The target is the phosphopantetheine attachment site from Streptomycetaceae.

Target sequence: MHIASSDGIRLLELERLVARLVARRLSGTPGIGAEEAESFLAQIDEQRNTDLSLLGLSSLDWMALATEVEELSGTELADEVLLDPGKRTVAGWAGCLCSAGAEITEMPG

Starting minibinder sequence: SSRRERRRERYELVAAMSDDEIRDYARAVGLDPDASDDPAQPLVRYFIYLDALISGDYAASPTLERRYEEQFSPEQRALIEERARRRRAALQ

All structures and binding effects described here are computed predictions, not experimental measurements.

Gln41His + Ala52Arg, when placed in the starting binder, shifts predicted binding sharply for the worse. In binder helix 3, Gln41 originally grazes target Ser59 and Ala52 rests against target Asp79. Although arginine could in principle pair with that aspartate, the variant has no reliably modelled pose, and neither substitution can be blamed alone.

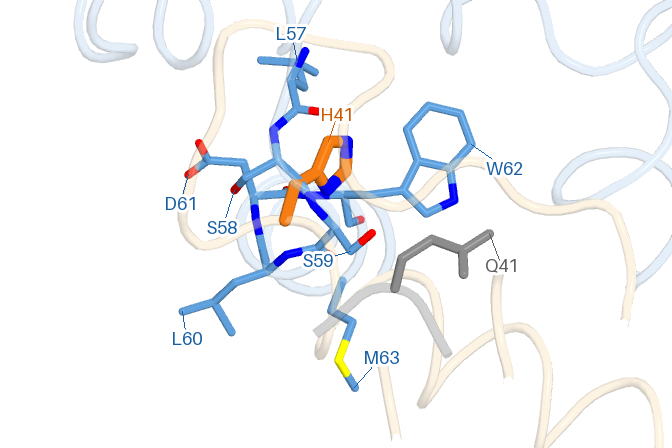
Gln41His near target Ser59, Leu60 and Trp62, overlaid on the earlier pose, with the old side chain gray, the new one orange and target residues blue. Here and below, any dashes link polar atoms that lie close in one sampled model; some don't hold up in repeat predictions, and the text doesn't count them.

The Ser61Tyr + Arg67Phe variant shows poorer predicted binding. Binder loop residue Ser61 initially brushes target Glu80, while Arg67 in helix 4 lies against target Pro85, close to the like charge of target Arg88. Phenylalanine removes that charge pairing, but the two aromatic substitutions arrive together and their placement is uncertain.

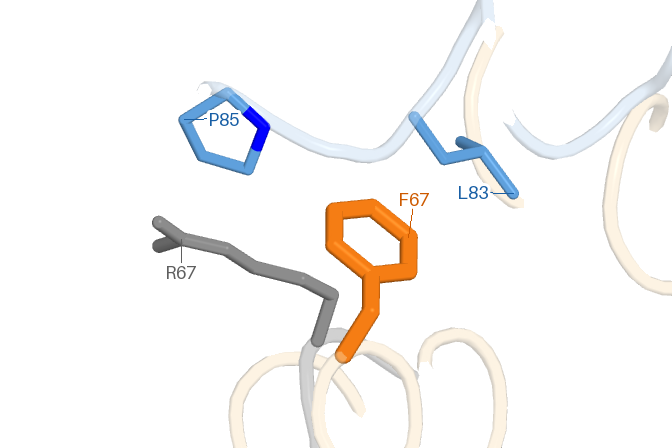
Arg67Phe beside target Leu83 and Pro85.

According to the prediction, the Ala15Tyr variant binds the target worse than the running best. Ala15, in binder helix 1, sits against target Leu60. A phenolic ring may be too bulky for a site occupied by a methyl group, although no dependable pose confirms this.

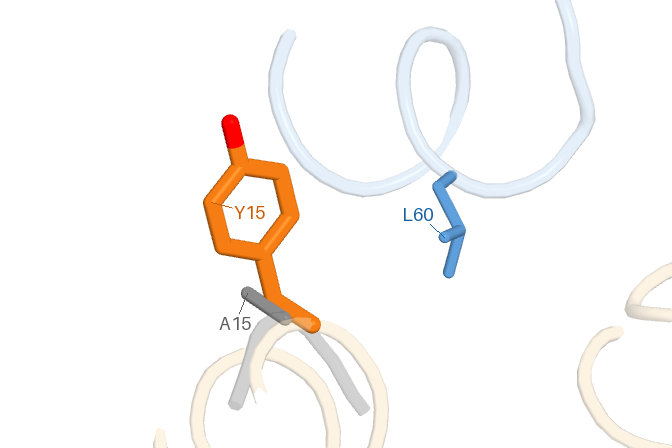
Ala15Tyr beside target Leu60.

The Arg7Tyr variant is predicted to associate with the target far less readily than the running best. From binder helix 1, Arg7 forms salt bridges with target Glu70 and Asp79 and a hydrogen bond to the backbone of target Leu77. Neutral tyrosine cannot reproduce this network, which probably explains why the modelled complex becomes poorly defined.

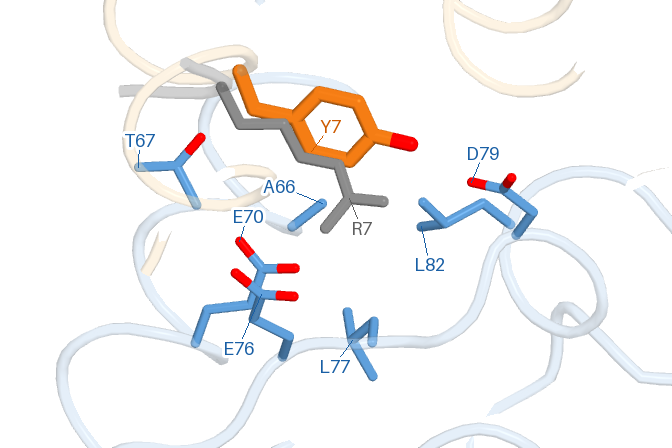
Arg7Tyr among target Glu70, Leu77 and Asp79.

Asp38Phe is expected to be a major setback. Asp38, in a binder loop, hydrogen-bonds to both the backbone and the side chain of target Ser59. A phenyl ring has no equivalent acceptors, so a polar anchor is presumably lost, and the variant cannot be placed with confidence.

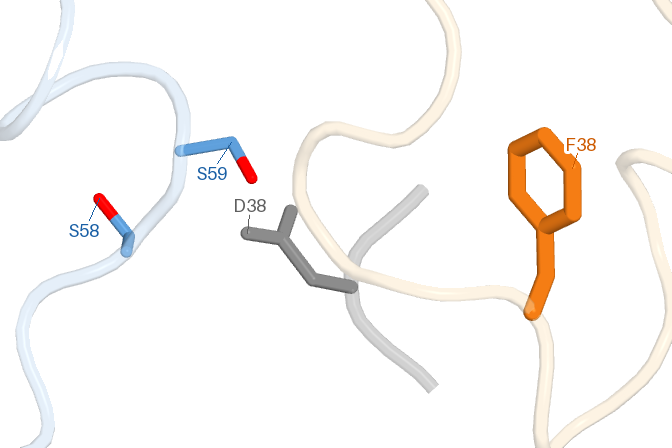
Asp38Phe near target Ser58 and Ser59, overlaid on the earlier pose.

Ala15Glu + Val44Ala, when placed in the running best, leaves predicted binding about where it was. Binder Glu15 still meets target Leu60. In helix 3, shortening Val44 gives up contact with target Ser59 but preserves that with target Met63, which binder Phe47 now also touches. This repacking may compensate for the smaller side chain, but neither substitution is retained.

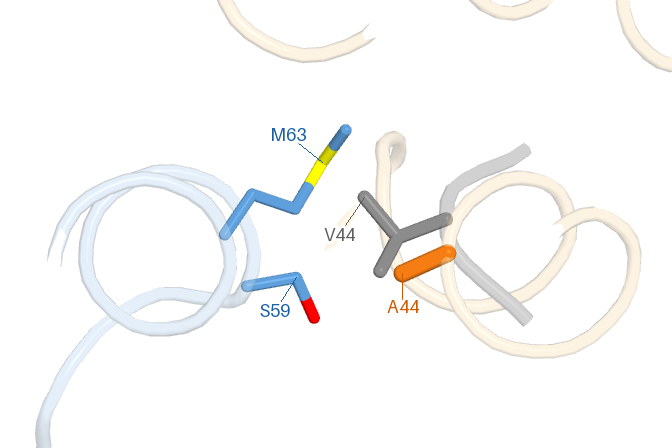
Val44Ala beside target Ser59 and Met63.

The Gln41Pro + Arg67Lys variant shows much poorer computed binding. Binder Gln41 has only marginal contact with target Ser59, but proline removes a backbone hydrogen-bond donor and could disturb helix 3. Lysine preserves the positive charge that Arg67 holds near target Arg88. The pose is unreliable, and the two effects cannot be separated.

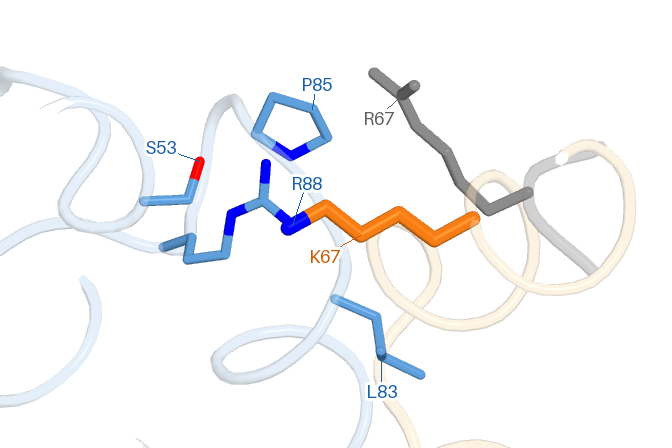
Arg67Lys near target Leu83, Pro85 and Arg88, overlaid on the earlier pose.

According to the prediction, the Ser1Thr variant binds about as well as the running best. The hydrogen bond from the binder's N-terminal serine to target Glu76 disappears, as does the salt bridge from binder Arg3 to the same glutamate. Threonine makes no lasting contact, suggesting that these particular links are dispensable. It is not carried forward.

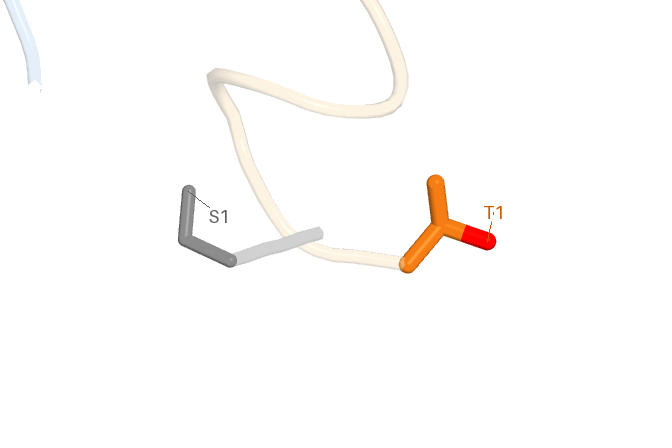
Ser1Thr, with the earlier binder overlaid on the new pose and no target residue near enough to draw.

The Arg8His variant is predicted to associate less readily than the running best, which is still the starting design. Arg8 in binder helix 1 leans on target Thr67 and pairs with target Glu71. Histidine is shorter and mostly neutral, so it probably cannot sustain the salt bridge, though its own contacts are unresolved.

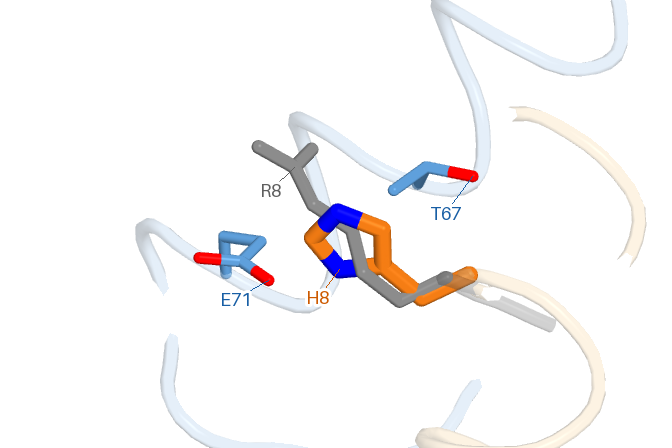
Arg8His beside target Thr67 and Glu71.

Arg67Ile is expected to be a large improvement, and it becomes the running best. This helix 4 position exchanges contact with target Pro85 for packing against target Leu83 and no longer holds a positive charge near target Arg88. Elsewhere, target Asp79 loses its contact with binder Ala52 and its like-charge proximity to binder Asp57. Reduced repulsion and nonpolar packing plausibly both contribute. The earlier phenylalanine also removed the charge, so either its shape or the accompanying Ser61Tyr may have offset that benefit.

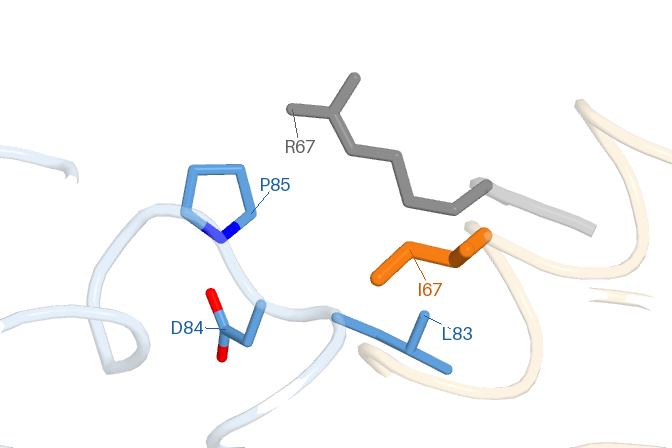
Arg67Ile beside target Leu83, Asp84 and Pro85.

Arg3Gln, when placed in the new running best, shifts predicted binding very unfavorably. Arg3 in binder helix 1 forms salt bridges with target Glu76 and Asp79, whereas glutamine only rests against Glu76. The hydrogen bond from binder Ser61 to target Glu80 is also lost. A neutral polar side chain appears insufficient for this acidic patch.

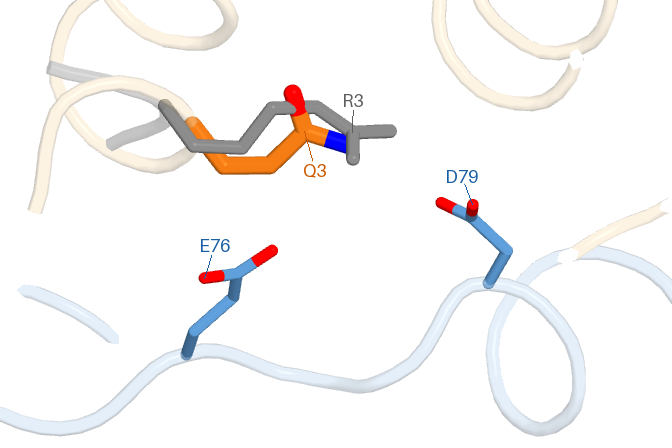
Arg3Gln beside target Glu76 and Asp79.

The Arg3Asp variant shows much poorer predicted binding. The arginine's salt bridges give way to a negative charge next to target Glu76, and binder Arg7 loses its bridge to target Asp79. Binder Arg4 gains a hydrogen bond to the backbone of target Gly74, evidently without compensating. Together, the two substitutions at position 3 point to a need for positive charge.

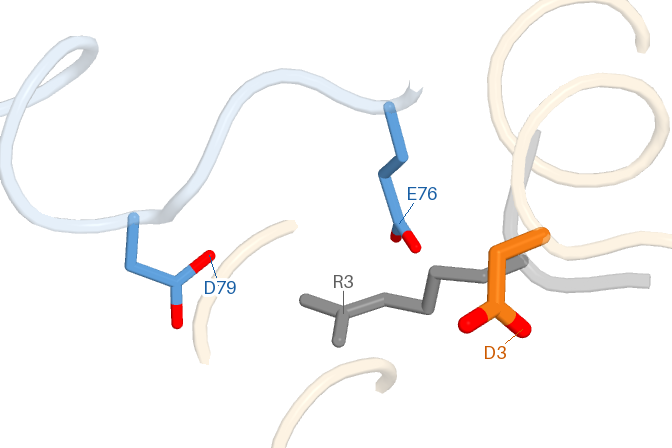
Arg3Asp beside target Glu76 and Asp79.

According to the prediction, the Arg4Glu + Ile48Asp variant binds far worse than the running best. Arg4 in binder helix 1 lies across target Glu70, Gly74 and Glu76 and hydrogen-bonds to the Glu70 backbone. Ile48 in helix 3 contacts target Asp79 and Leu83. Both new carboxylates would face acidic residues, making repulsion plausible, but no trustworthy pose emerges and their separate costs are unknown.

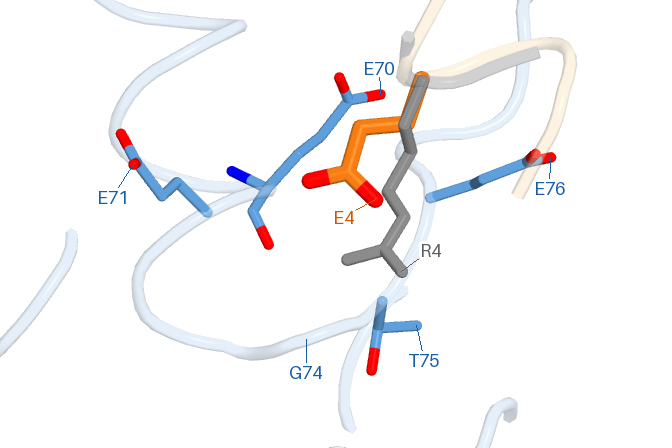
Arg4Glu among target Glu70, Gly74 and Glu76.

The Arg4Tyr variant is modelled as associating much less readily than the running best. Tyrosine contacts target Glu70 and Glu71, and the binder backbone at positions 3 and 4 gains hydrogen bonds to target Glu76. However, the bond to the Glu70 backbone and the contact with target Gly74 are lost, along with a positive charge that probably suits these glutamates.

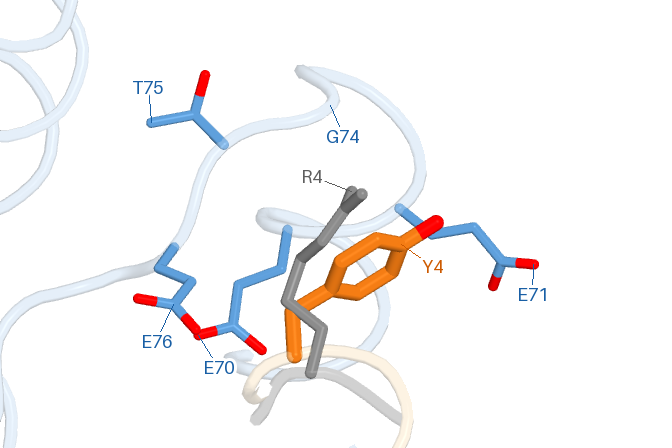
Arg4Tyr among target Glu70, Glu71 and Glu76.

Tyr68Asn is expected to be a severe setback. Tyr68 in binder helix 4 presses against target Leu83, whereas the smaller, polar asparagine has no persistent target contact. Binder Leu64 also leaves Leu83, and binder Arg7 loses its hydrogen bond to target Leu77. Although binder Ile67 gains contact with target Asp84, the ring seems important to the nonpolar cluster around Leu83.

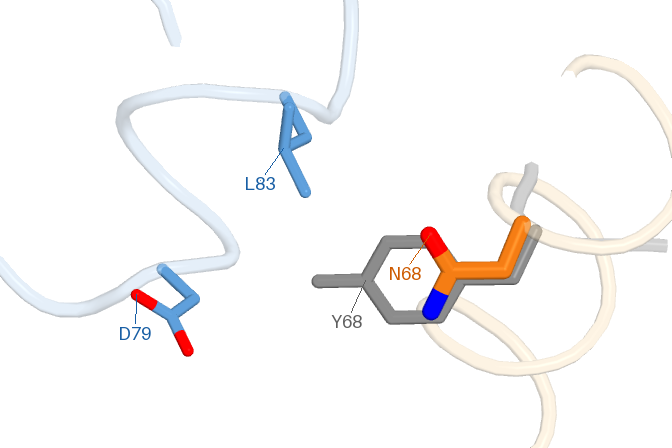
Tyr68Asn beside target Asp79 and Leu83.

Ala15Val + Leu64Ile, when placed in the running best, causes a large unfavorable shift in computed binding. Binder position 15 only skims target Leu60 with either side chain. In helix 4, Ile64 keeps leucine's contacts with target Glu80 and Leu83 but not Asp79. Binder Tyr11 parts from target Leu60, and binder Ser61 loses its hydrogen bond to Glu80. Both new residues are β-branched and may fit their helices less well, but neither is tested alone.

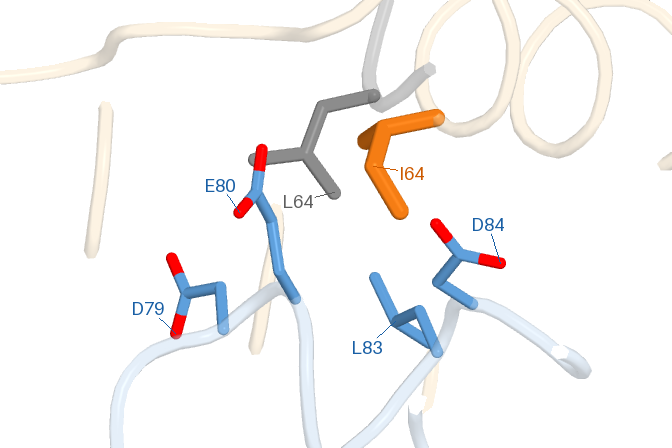
Leu64Ile among target Asp79, Glu80 and Leu83.

The Val44Ile + Arg45Phe variant shows better predicted binding, and both substitutions join Arg67Ile in the running best. In binder helix 3, Ile44 keeps valine's contacts with target Ser59 and Met63 and also reaches target Trp62. Phe45 retains contact with target Leu83, adds Trp62 and removes a positive charge near target Arg88. Binder Arg7, Ala40 and Thr63 gain contacts with target Met63, Leu60 and Glu80, respectively, while binder Leu64 leaves Leu83. Covering the tryptophan and relieving repulsion are plausible causes, with credit belonging to the pair.

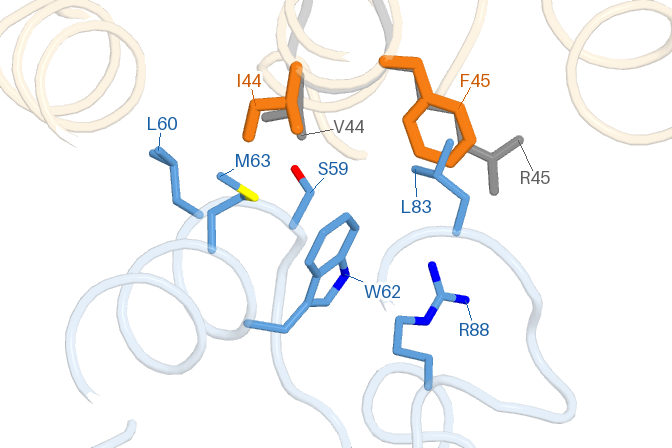
Val44Ile + Arg45Phe among target Ser59, Trp62, Met63, Leu83 and Arg88.

According to the prediction, the Ala40Ser variant binds worse than the running best. Ala40 in binder helix 3 sits against target Leu60, whereas serine makes only glancing contact with it and with target Ser59. Binder Ala15 gains contact with Leu60, but binder Tyr11 loses target Met63. A hydroxyl probably suits the leucine surface less well than a plain methyl group.

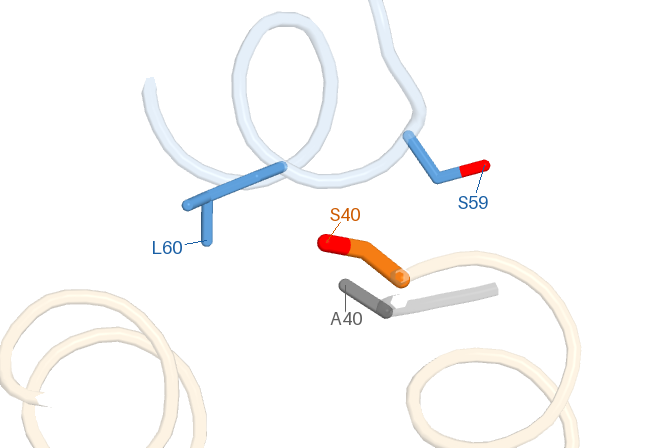
Ala40Ser beside target Ser59 and Leu60.

The Arg4Tyr variant, now in the background containing Ile44 and Phe45, is predicted to associate far less readily than the running best. Tyrosine keeps contact with target Glu70 and Glu76 and exchanges Gly74 for Glu71, while binder Leu64 gains target Asp79. Here Arg4 has no hydrogen bond to the Glu70 backbone to lose, which strengthens the inference that its charge matters.

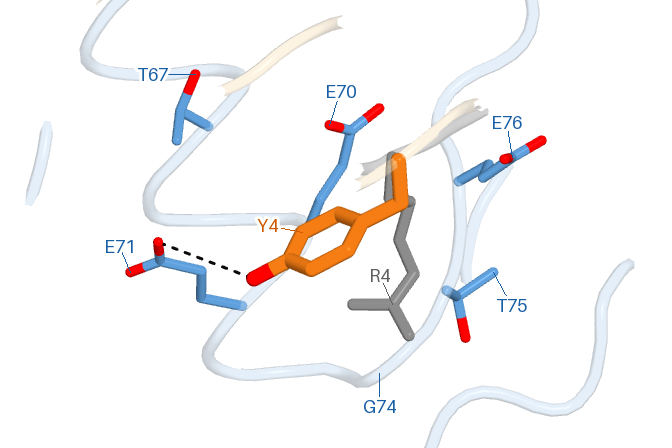
Arg4Tyr among target Thr67, Glu70, Glu71 and Glu76.

The best design overall is Val44Ile + Arg45Phe + Arg67Ile, which has a confidently modelled interface and is predicted to bind far better than the starting design.

Final sequence: SSRRERRRERYELVAAMSDDEIRDYARAVGLDPDASDDPAQPLIFYFIYLDALISGDYAASPTLERIYEEQFSPEQRALIEERARRRRAALQ

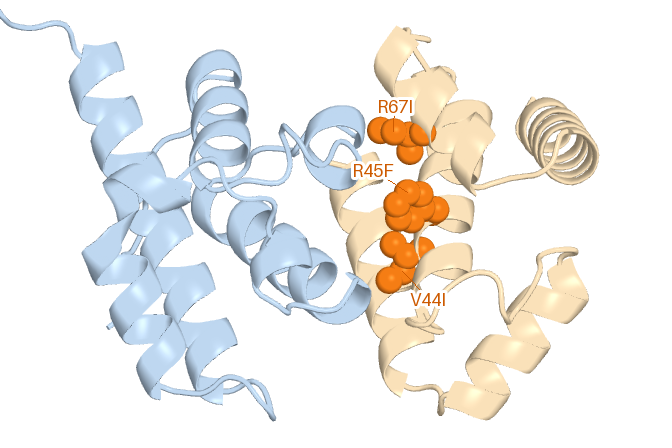
The final complex, with the target pale blue, the binder pale orange and the side chains that differ from the start as orange spheres.

The predictions favor a binder that brings positive charge to the target's acidic patch and nonpolar side chains to its hydrophobic surface. In binder helix 1, arginines at positions 3, 4 and 7 complement target Glu70, Glu76 and Asp79, and arginine is preferred to histidine at position 8. Binder Tyr11, Ala40 and Ile44 cover target Leu60 and Met63, Ile44 and Phe45 meet target Trp62, and Phe45, Ile48, Ile67 and Tyr68 surround target Leu83. Binder Asp38 supplies hydrogen-bond acceptors for target Ser59. The predictions argue against neutralizing or reversing the helix 1 charges, placing positive charge near target Arg88, introducing aromatic bulk at binder positions 15 or 38, and substituting small polar residues for the packing side chains at positions 40 and 68.